Mutating a minibinder against the nucleoid-associated protein B9S32_16085

The starting design was a helical minibinder of 64 residues with no well-defined position on its target, the nucleoid-associated protein B9S32_16085 from Verrucomicrobiota. All structures and effects described here are a structural model's predictions, plausible but never checked by experiment.

Target sequence: MNVMKMMKQAQELQAKAQKLQAELAAREYTAEAAGGMVKAVATGDGTLVSLKLDPSIVKEGEAEMLEDLIVTAVREAVDKGKDEAQKEMGKLTAGLGLPGF

Starting binder sequence: SDEDLTEEQRASLGLAGMLLAEILMDLGADDEEVDAYFDRFSKYLPFTPEIRAEVRREWRRARR

The predicted pose of the binder on its target:
Amino acid sequence: MNVMKMMKQAQELQAKAQKLQAELAAREYTAEAAGGMVKAVATGDGTLVSLKLDPSIVKEGEAEMLEDLIVTAVREAVDKGKDEAQKEMGKLTAGLGLPGF
Amino acid sequence: SDEDLTEEQRASLGLAGMLLAEILMDLGADDEEVDAYFDRFSKYLPFTPEIRAEVRREWRRARR
Repeated sequence: MNVMKMMKQAQELQAKAQKLQAELAAREYTAEAAGGMVKAVATGDGTLVSLKLDPSIVKEGEAEMLEDLIVTAVREAVDKGKDEAQKEMGKLTAGLGLPGF
Repeated sequence: SDEDLTEEQRASLGLAGMLLAEILMDLGADDEEVDAYFDRFSKYLPFTPEIRAEVRREWRRARR
């Protein structure tokens, strides 16, 4: 009886952790470069979902600078999401402790 | 640098290259200019001639 209750509670905890991770993976994080002229949005699982450029930053002969700004914004957006997801999952696992009740 | 990028960051930068190509075409960039950006982003995700043609086809389709 107690063993079956503990196994059920462990399954429910695992399901809650999986659901939380899926929700965190779907959250969107924004980062900017060049004073907001480059904006990147990534999900918590690191997928880039949008890129917005102010047309004024798109200049002939400036391809390397634009690339660098895009890399900066994309890296930061991806890192924000992963860092936040790790923090939130860490709180869940630290707060729940041992198998059982 | 490329050595500091995670696999997820590299995949995201590949998608950024596709989105950038669409933005450039919307702004009226010619094929040579768009290909120069495909070349630069090929170090993150290979933009073969077939993929570039597919990006251009999808862009033309979306404009209708």

Each candidate was made from the best design so far, called the baseline, and compared with it. Mutations always refer to the binder.

The first candidate carried Q9→E/Y44→N, adding a negative charge to the binder's first helix and removing an aromatic ring from its second. Neither original residue had identifiable partners on the target. Predicted binding under this pair was impaired. The candidate had no reliable placement either, so contacts could not explain the loss.

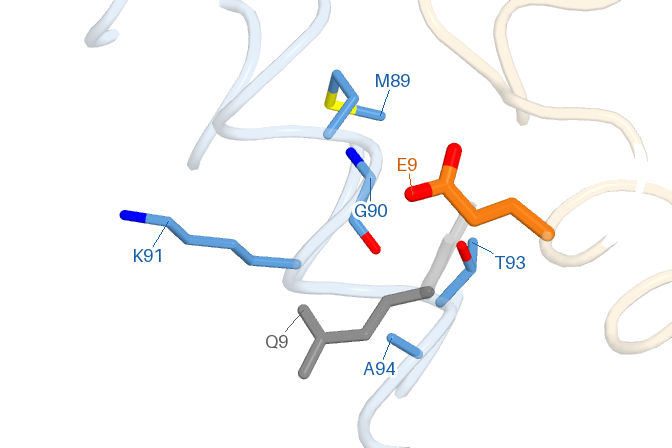
Q9→E near target M89, K91 and T93, with the old binder overlaid on the new pose, the old side chain in gray, the new one in orange and target residues in blue. Throughout, dashed lines are the polar contacts of just the one model drawn; the text counts only contacts that most of the models share.

Y44→L exchanged the same tyrosine, still without assignable contacts, for a branched hydrocarbon. Computed affinity turned out lower, and the starting design remained the baseline. With neither design settled on the target, the cause was unclear.

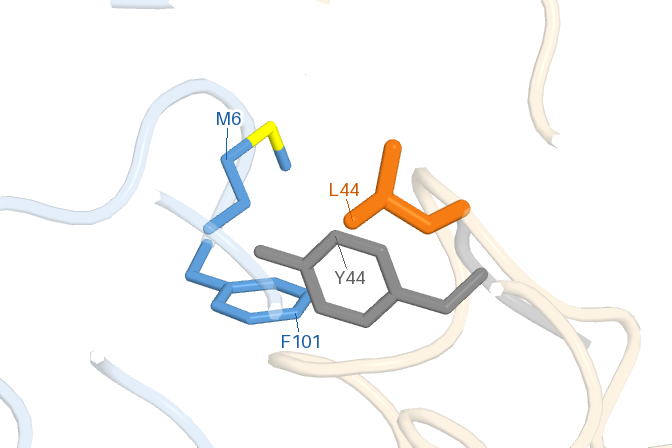
Y44→L near target M6 and F101, with the old binder overlaid on the new pose.

Next came Q9→R, a long, positive side chain in place of a neutral glutamine with no known partner. Binding dropped, according to the model. The binder's position stayed uncertain, leaving no structural explanation.

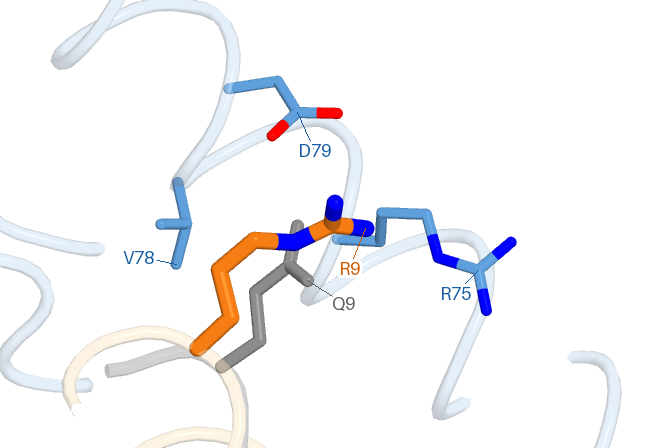
Q9→R with target R75, V78 and D79.

L13→I swapped a first-helix leucine, whose contacts were likewise undefined, for its isomer. The predicted effect on target engagement was an improvement, and this candidate became the baseline. The binder now took up a definite position, with I13 resting against target V71 and V74. Isoleucine is about as hydrophobic as leucine but branches closer to the backbone, so the gain probably came from a shape better suited to these valines.

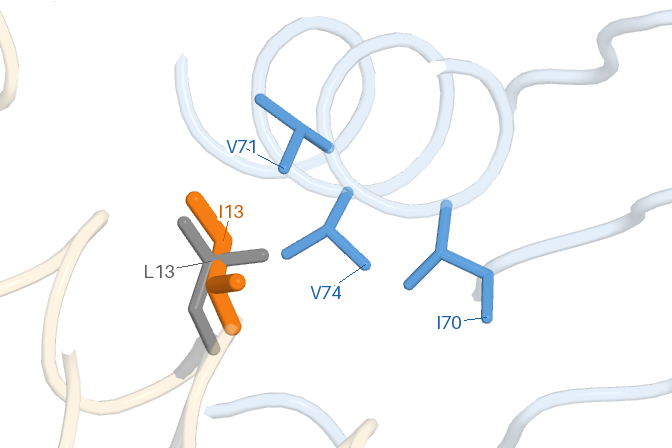
L13→I with target I70, V71 and V74.

E8→M/S12→D altered two polar contacts. Binder E8 had formed a salt bridge with target K82, while S12 had hydrogen-bonded to the backbone of target G46 and L48. The pair rendered the binder far less potent in the model, and it lost its defined placement. Methionine cannot form a salt bridge, and aspartate may have been poorly tolerated against the target's loop, but the two effects could not be separated.

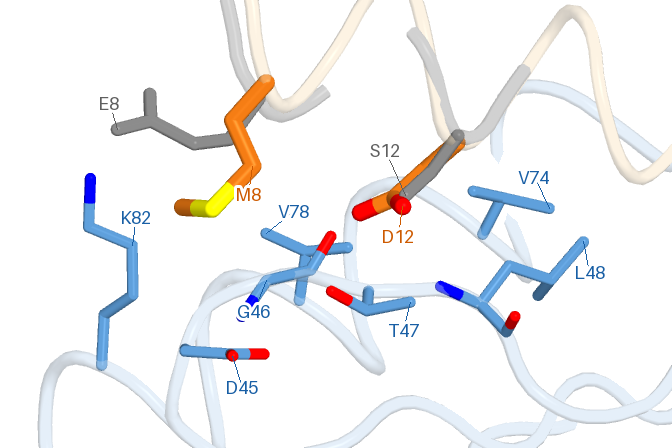
E8→M/S12→D overlaid on the baseline pose, with target D45, G46, L48 and K82.

Y44→H put a smaller ring where the tyrosine had both lain against target E67 and hydrogen-bonded to it. Modelled binding under this mutation was severely impaired, with no dependable arrangement of the complex. Histidine can also donate hydrogen bonds, but it probably lacked the reach to replace the tyrosine's hydroxyl.

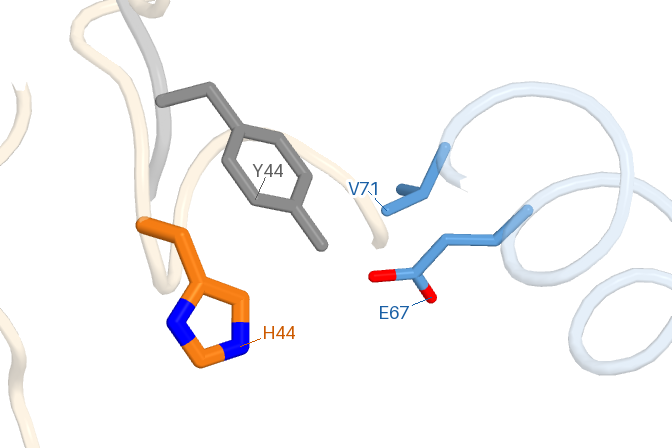
Y44→H overlaid on the baseline pose, with target E67 and V71.

E8→V/A16→L removed the partner of target K82 and enlarged an alanine that had only grazed target L48, L51, I70 and V74. Predicted affinity turned out much lower, and the model could no longer place the binder. Light contact need not mean spare room, and leucine may have crowded the interface. The missing salt bridge was another possible cause.

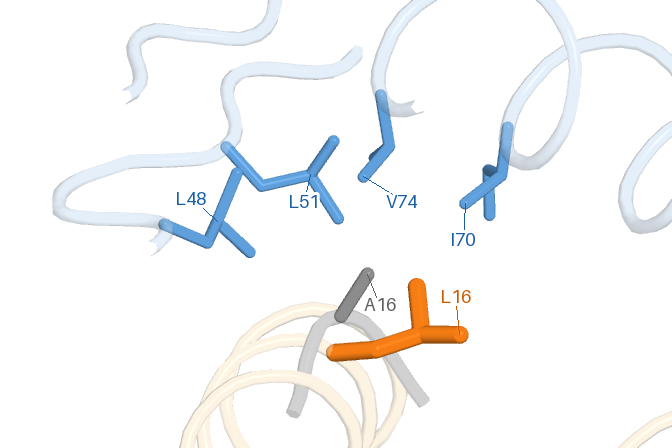
A16→L overlaid on the baseline pose, with target L48, L51, I70 and V74.

I23→Y/R40→N changed both helices. Binder I23 had rested on target L53, and R40 had lain along target A63, E64 and E67, forming a salt bridge with E67. Binding fell sharply, by the model's estimate, and no clear pose remained. Asparagine has neither the charge nor the length of arginine, which could explain the loss, although this candidate alone could not rule out the tyrosine.

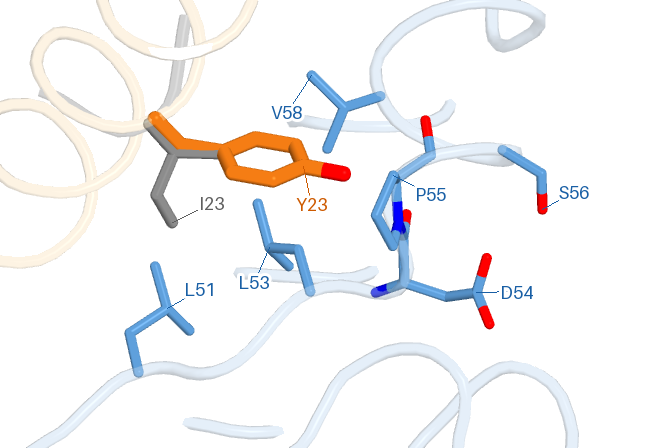
I23→Y overlaid on the baseline pose, with target L51, L53, P55 and V58.

K43→H/Y44→R replaced two partners of target E67, the salt-bridging lysine and the hydrogen-bonding tyrosine. The computed effect was a large reduction in engagement, leaving the binder without a settled position. Histidine is mostly uncharged at neutral pH, so the pair effectively moved a positive charge one residue along. A nearby charge was apparently no substitute for the original geometry.

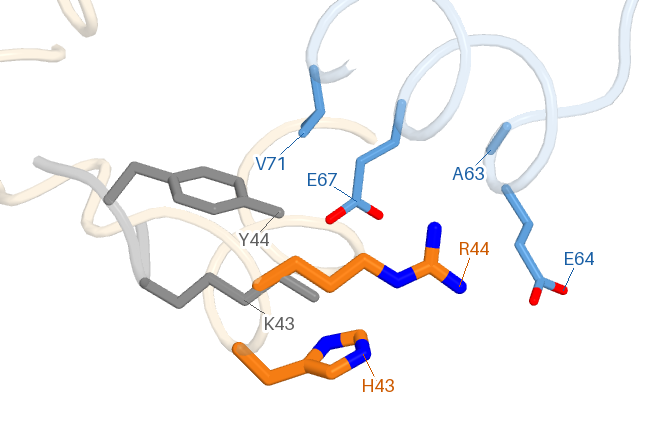
K43→H/Y44→R overlaid on the baseline pose, with target A63, E64, E67 and V71.

I23→V/Y37→K shortened the side chain touching target L53 and put a charge where the tyrosine had covered target A63 and L66. These mutations made the binder much weaker in the prediction, and its placement became unreliable. Reduced hydrophobic packing at either site, or both, may have been responsible.

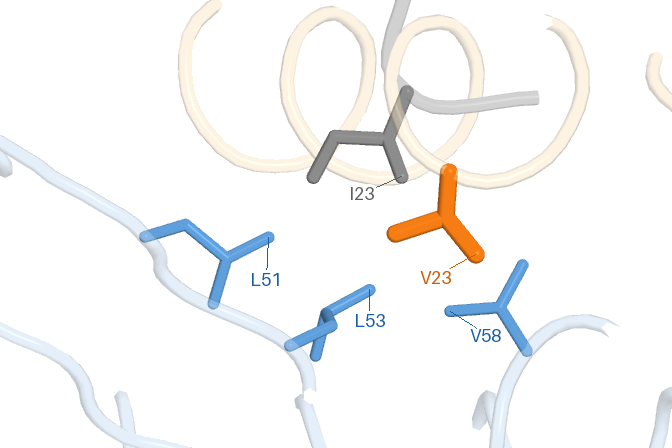
I23→V overlaid on the baseline pose, with target L51, L53 and V58.

L19→F/K43→F introduced two aromatic rings. Binder L19 had sat against S50 and L51 on a target strand, and K43 had paired with target E67. Predicted binding was greatly impaired, and no new contacts could be assigned. The loss might have reflected excess bulk against the strand, removal of the salt bridge, or both.

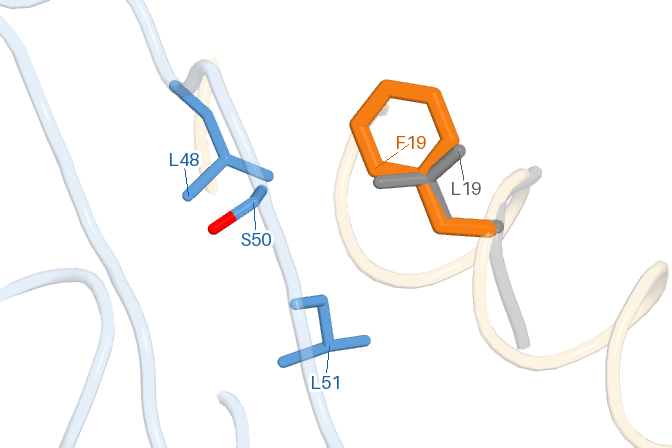
L19→F overlaid on the baseline pose, with target L48, S50 and L51.

Y37→I placed a smaller hydrophobic residue where the ring had met target A63 and L66. Modelled affinity turned out about the same, and the mutation was not kept. I37 touched only target A63, and the binder lost its salt bridge from E8 to target K82, along with packing from L19 to target S50 and from R40 to target A63. New contacts between binder L20 and target L53 and V58 may have compensated.

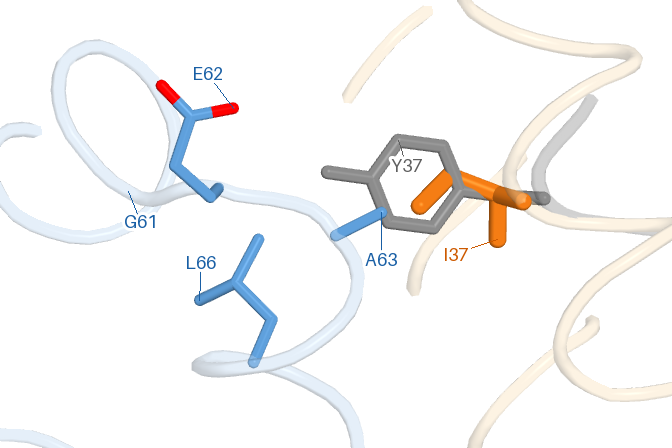
Y37→I with target G61, E62, A63 and L66.

K43→Q replaced the lysine that paired with target E67 by a polar but neutral residue. Binding dropped steeply in the model, which no longer found a convincing pose. This was the first change to K43 on its own, and it suggested that the positive charge mattered. Losing that charge could also have been enough to undo the two earlier candidates that mutated K43.

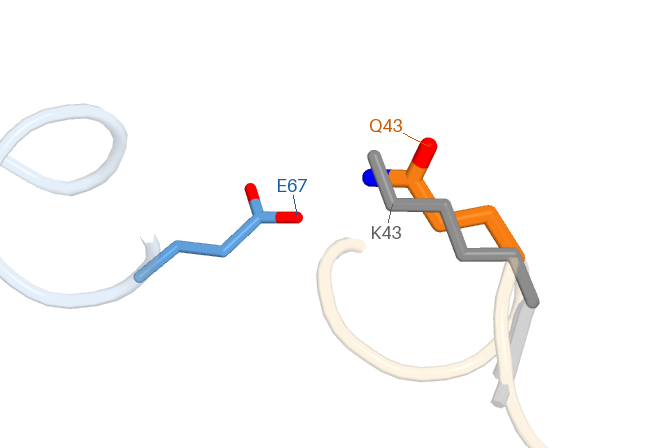
K43→Q overlaid on the baseline pose, with target E67.

A36→S added a hydroxyl to a second-helix residue that had made no consistent contact with the target. The predicted effect on engagement was a large improvement, and S36 joined I13 in the baseline. The serine had no lasting target partner either, so contacts did not explain the gain. An indirect effect on the binder's own structure was one possibility.

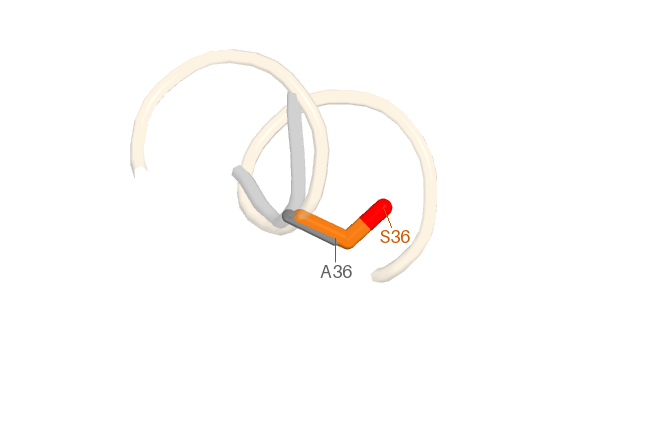
A36→S, with no target residue near enough to be drawn.

I13→T/L24→F changed the isoleucine resting on target V71 and V74 and a leucine touching target V58. The pair rendered the binder far less potent, as computed, and left its position unresolved. Threonine branches as isoleucine does but is smaller and more polar, probably a poor match for two valines. The bulkier phenylalanine could also have contributed.

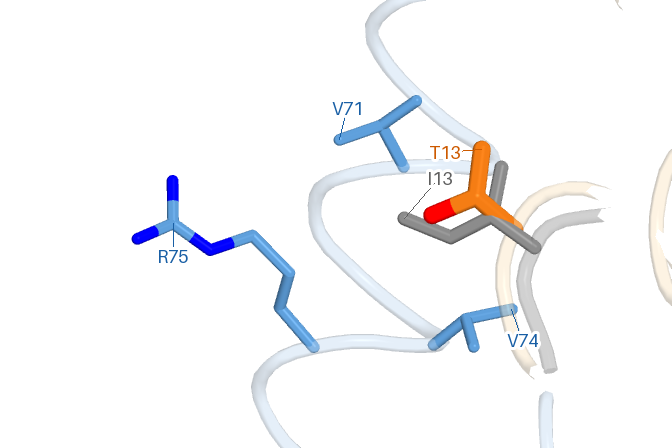
I13→T overlaid on the baseline pose, with target V71, V74 and R75.

Q9→E then appeared alone. In this baseline the glutamine lay against target R75 and V78 and hydrogen-bonded to target D79. Predicted binding was essentially preserved, and the baseline kept Q9. E9 formed a salt bridge with target R75 but sat near the negative D79, so attraction and repulsion may have cancelled. Elsewhere, binder L20 traded target L66 for I70, binder I23 gained target L51, and binder L24 lost target V58.

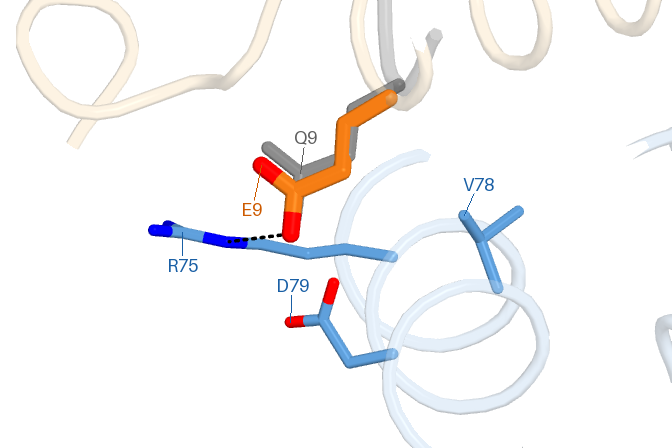
Q9→E with target R75, V78 and D79.

I23→Y also returned alone, enlarging the residue that rested on target L53. Computed affinity turned out roughly unchanged, and the mutation was not carried forward. The tyrosine touched target L53 and V58 and hydrogen-bonded to the L53 backbone, but binder L24 and L27 lost their respective contacts with target V58 and P55, apparently an even trade. This pointed to R40→N as the likelier cause of the earlier paired loss, although the baseline had since acquired S36.

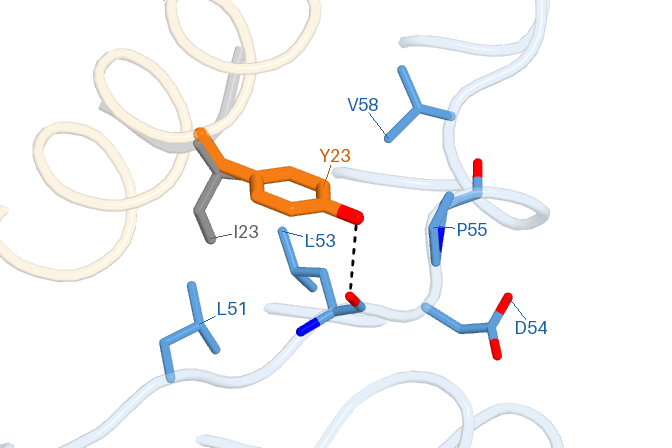
I23→Y with target L51, L53, P55 and V58.

S12→A/L15→K changed two residues facing the same target loop. The serine had hydrogen-bonded to the backbone of target G46 and L48, and the leucine had leaned on L48. Binding rose, according to the model, and both mutations entered the baseline. A12 only brushed target G46, L48, V74 and V78, while K15 kept the packing against L48 and hydrogen-bonded to its backbone. Binder L20 also reached target I70. Lysine combines a hydrocarbon stem with a donor at its tip and may have taken over part of the serine's role, while alanine may have steadied the helix. Neither mutation could be credited alone.

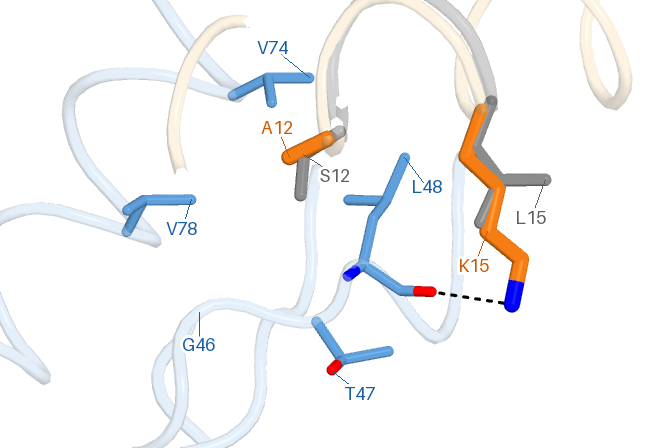
S12→A/L15→K with target G46, T47, L48, V74 and V78.

Q9→E was tried on this new baseline, where the glutamine still touched target R75 and V78 and hydrogen-bonded to D79. Predicted engagement was comparable, and Q9 again stayed. The glutamate kept both packing contacts and formed a salt bridge with target R75, which also gained a backbone hydrogen bond with binder D4. As before, the nearby negative charge of target D79 probably offset the benefit.

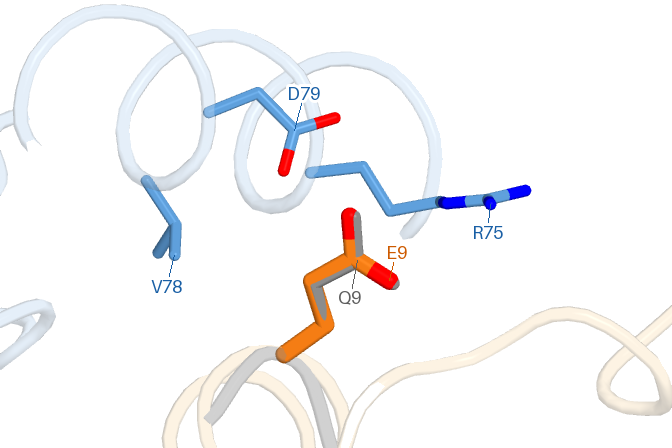
Q9→E beside target R75, V78 and D79.

The best design overall carried S12→A/L13→I/L15→K/A36→S. It had a well-defined modelled interface and was predicted to bind far better than the starting design.

Final binder sequence: SDEDLTEEQRAAIGKAGMLLAEILMDLGADDEEVDSYFDRFSKYLPFTPEIRAEVRREWRRARR

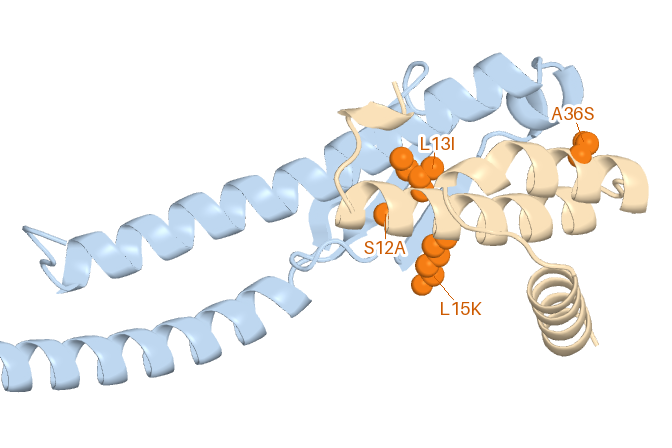
The whole final complex, with the target in pale blue, the binder in pale orange and the side chains that differ from the start as orange spheres.

Against this target, the predictions favored a binder whose first helix laid aliphatic side chains along a largely hydrophobic surface. Binder I13 met target V71 and V74, L19 met target S50 and L51, L20 met target I70, I23 met target L51 and L53, and L27 met target P55, V58 and K59. Shape appeared to matter at position 13, where isoleucine outperformed leucine, whereas position 23 accepted tyrosine without gain. Beside the target loop at G46 and L48, the preferred combination was a small alanine at binder position 12 and a lysine at 15 that could both pack and hydrogen-bond.

On the second helix, the predictions favored positive and aromatic side chains around target E67: binder R40 and K43 for salt bridges, F41 for packing, and Y44 for packing and a hydrogen bond. Binder Y37 covered target A63 and L66, though isoleucine served about as well. Serine was strongly preferred to alanine at position 36, for reasons the contacts did not reveal. Near the binder's N-terminus, L5 rested on target R75, E8 paired with target K82, and a neutral Q9 suited the spot between the oppositely charged target R75 and D79, where glutamate offered no advantage.

The predictions argued most clearly against neutralizing binder K43 or replacing Y44, and arginine at position 9 set back the starting design. Evidence from paired mutations was less certain, but it also counselled against removing the charge of R40 or E8, placing an acid at 12, a polar residue at 13 or a lysine at 37, and adding bulk at 16, 19 or 24.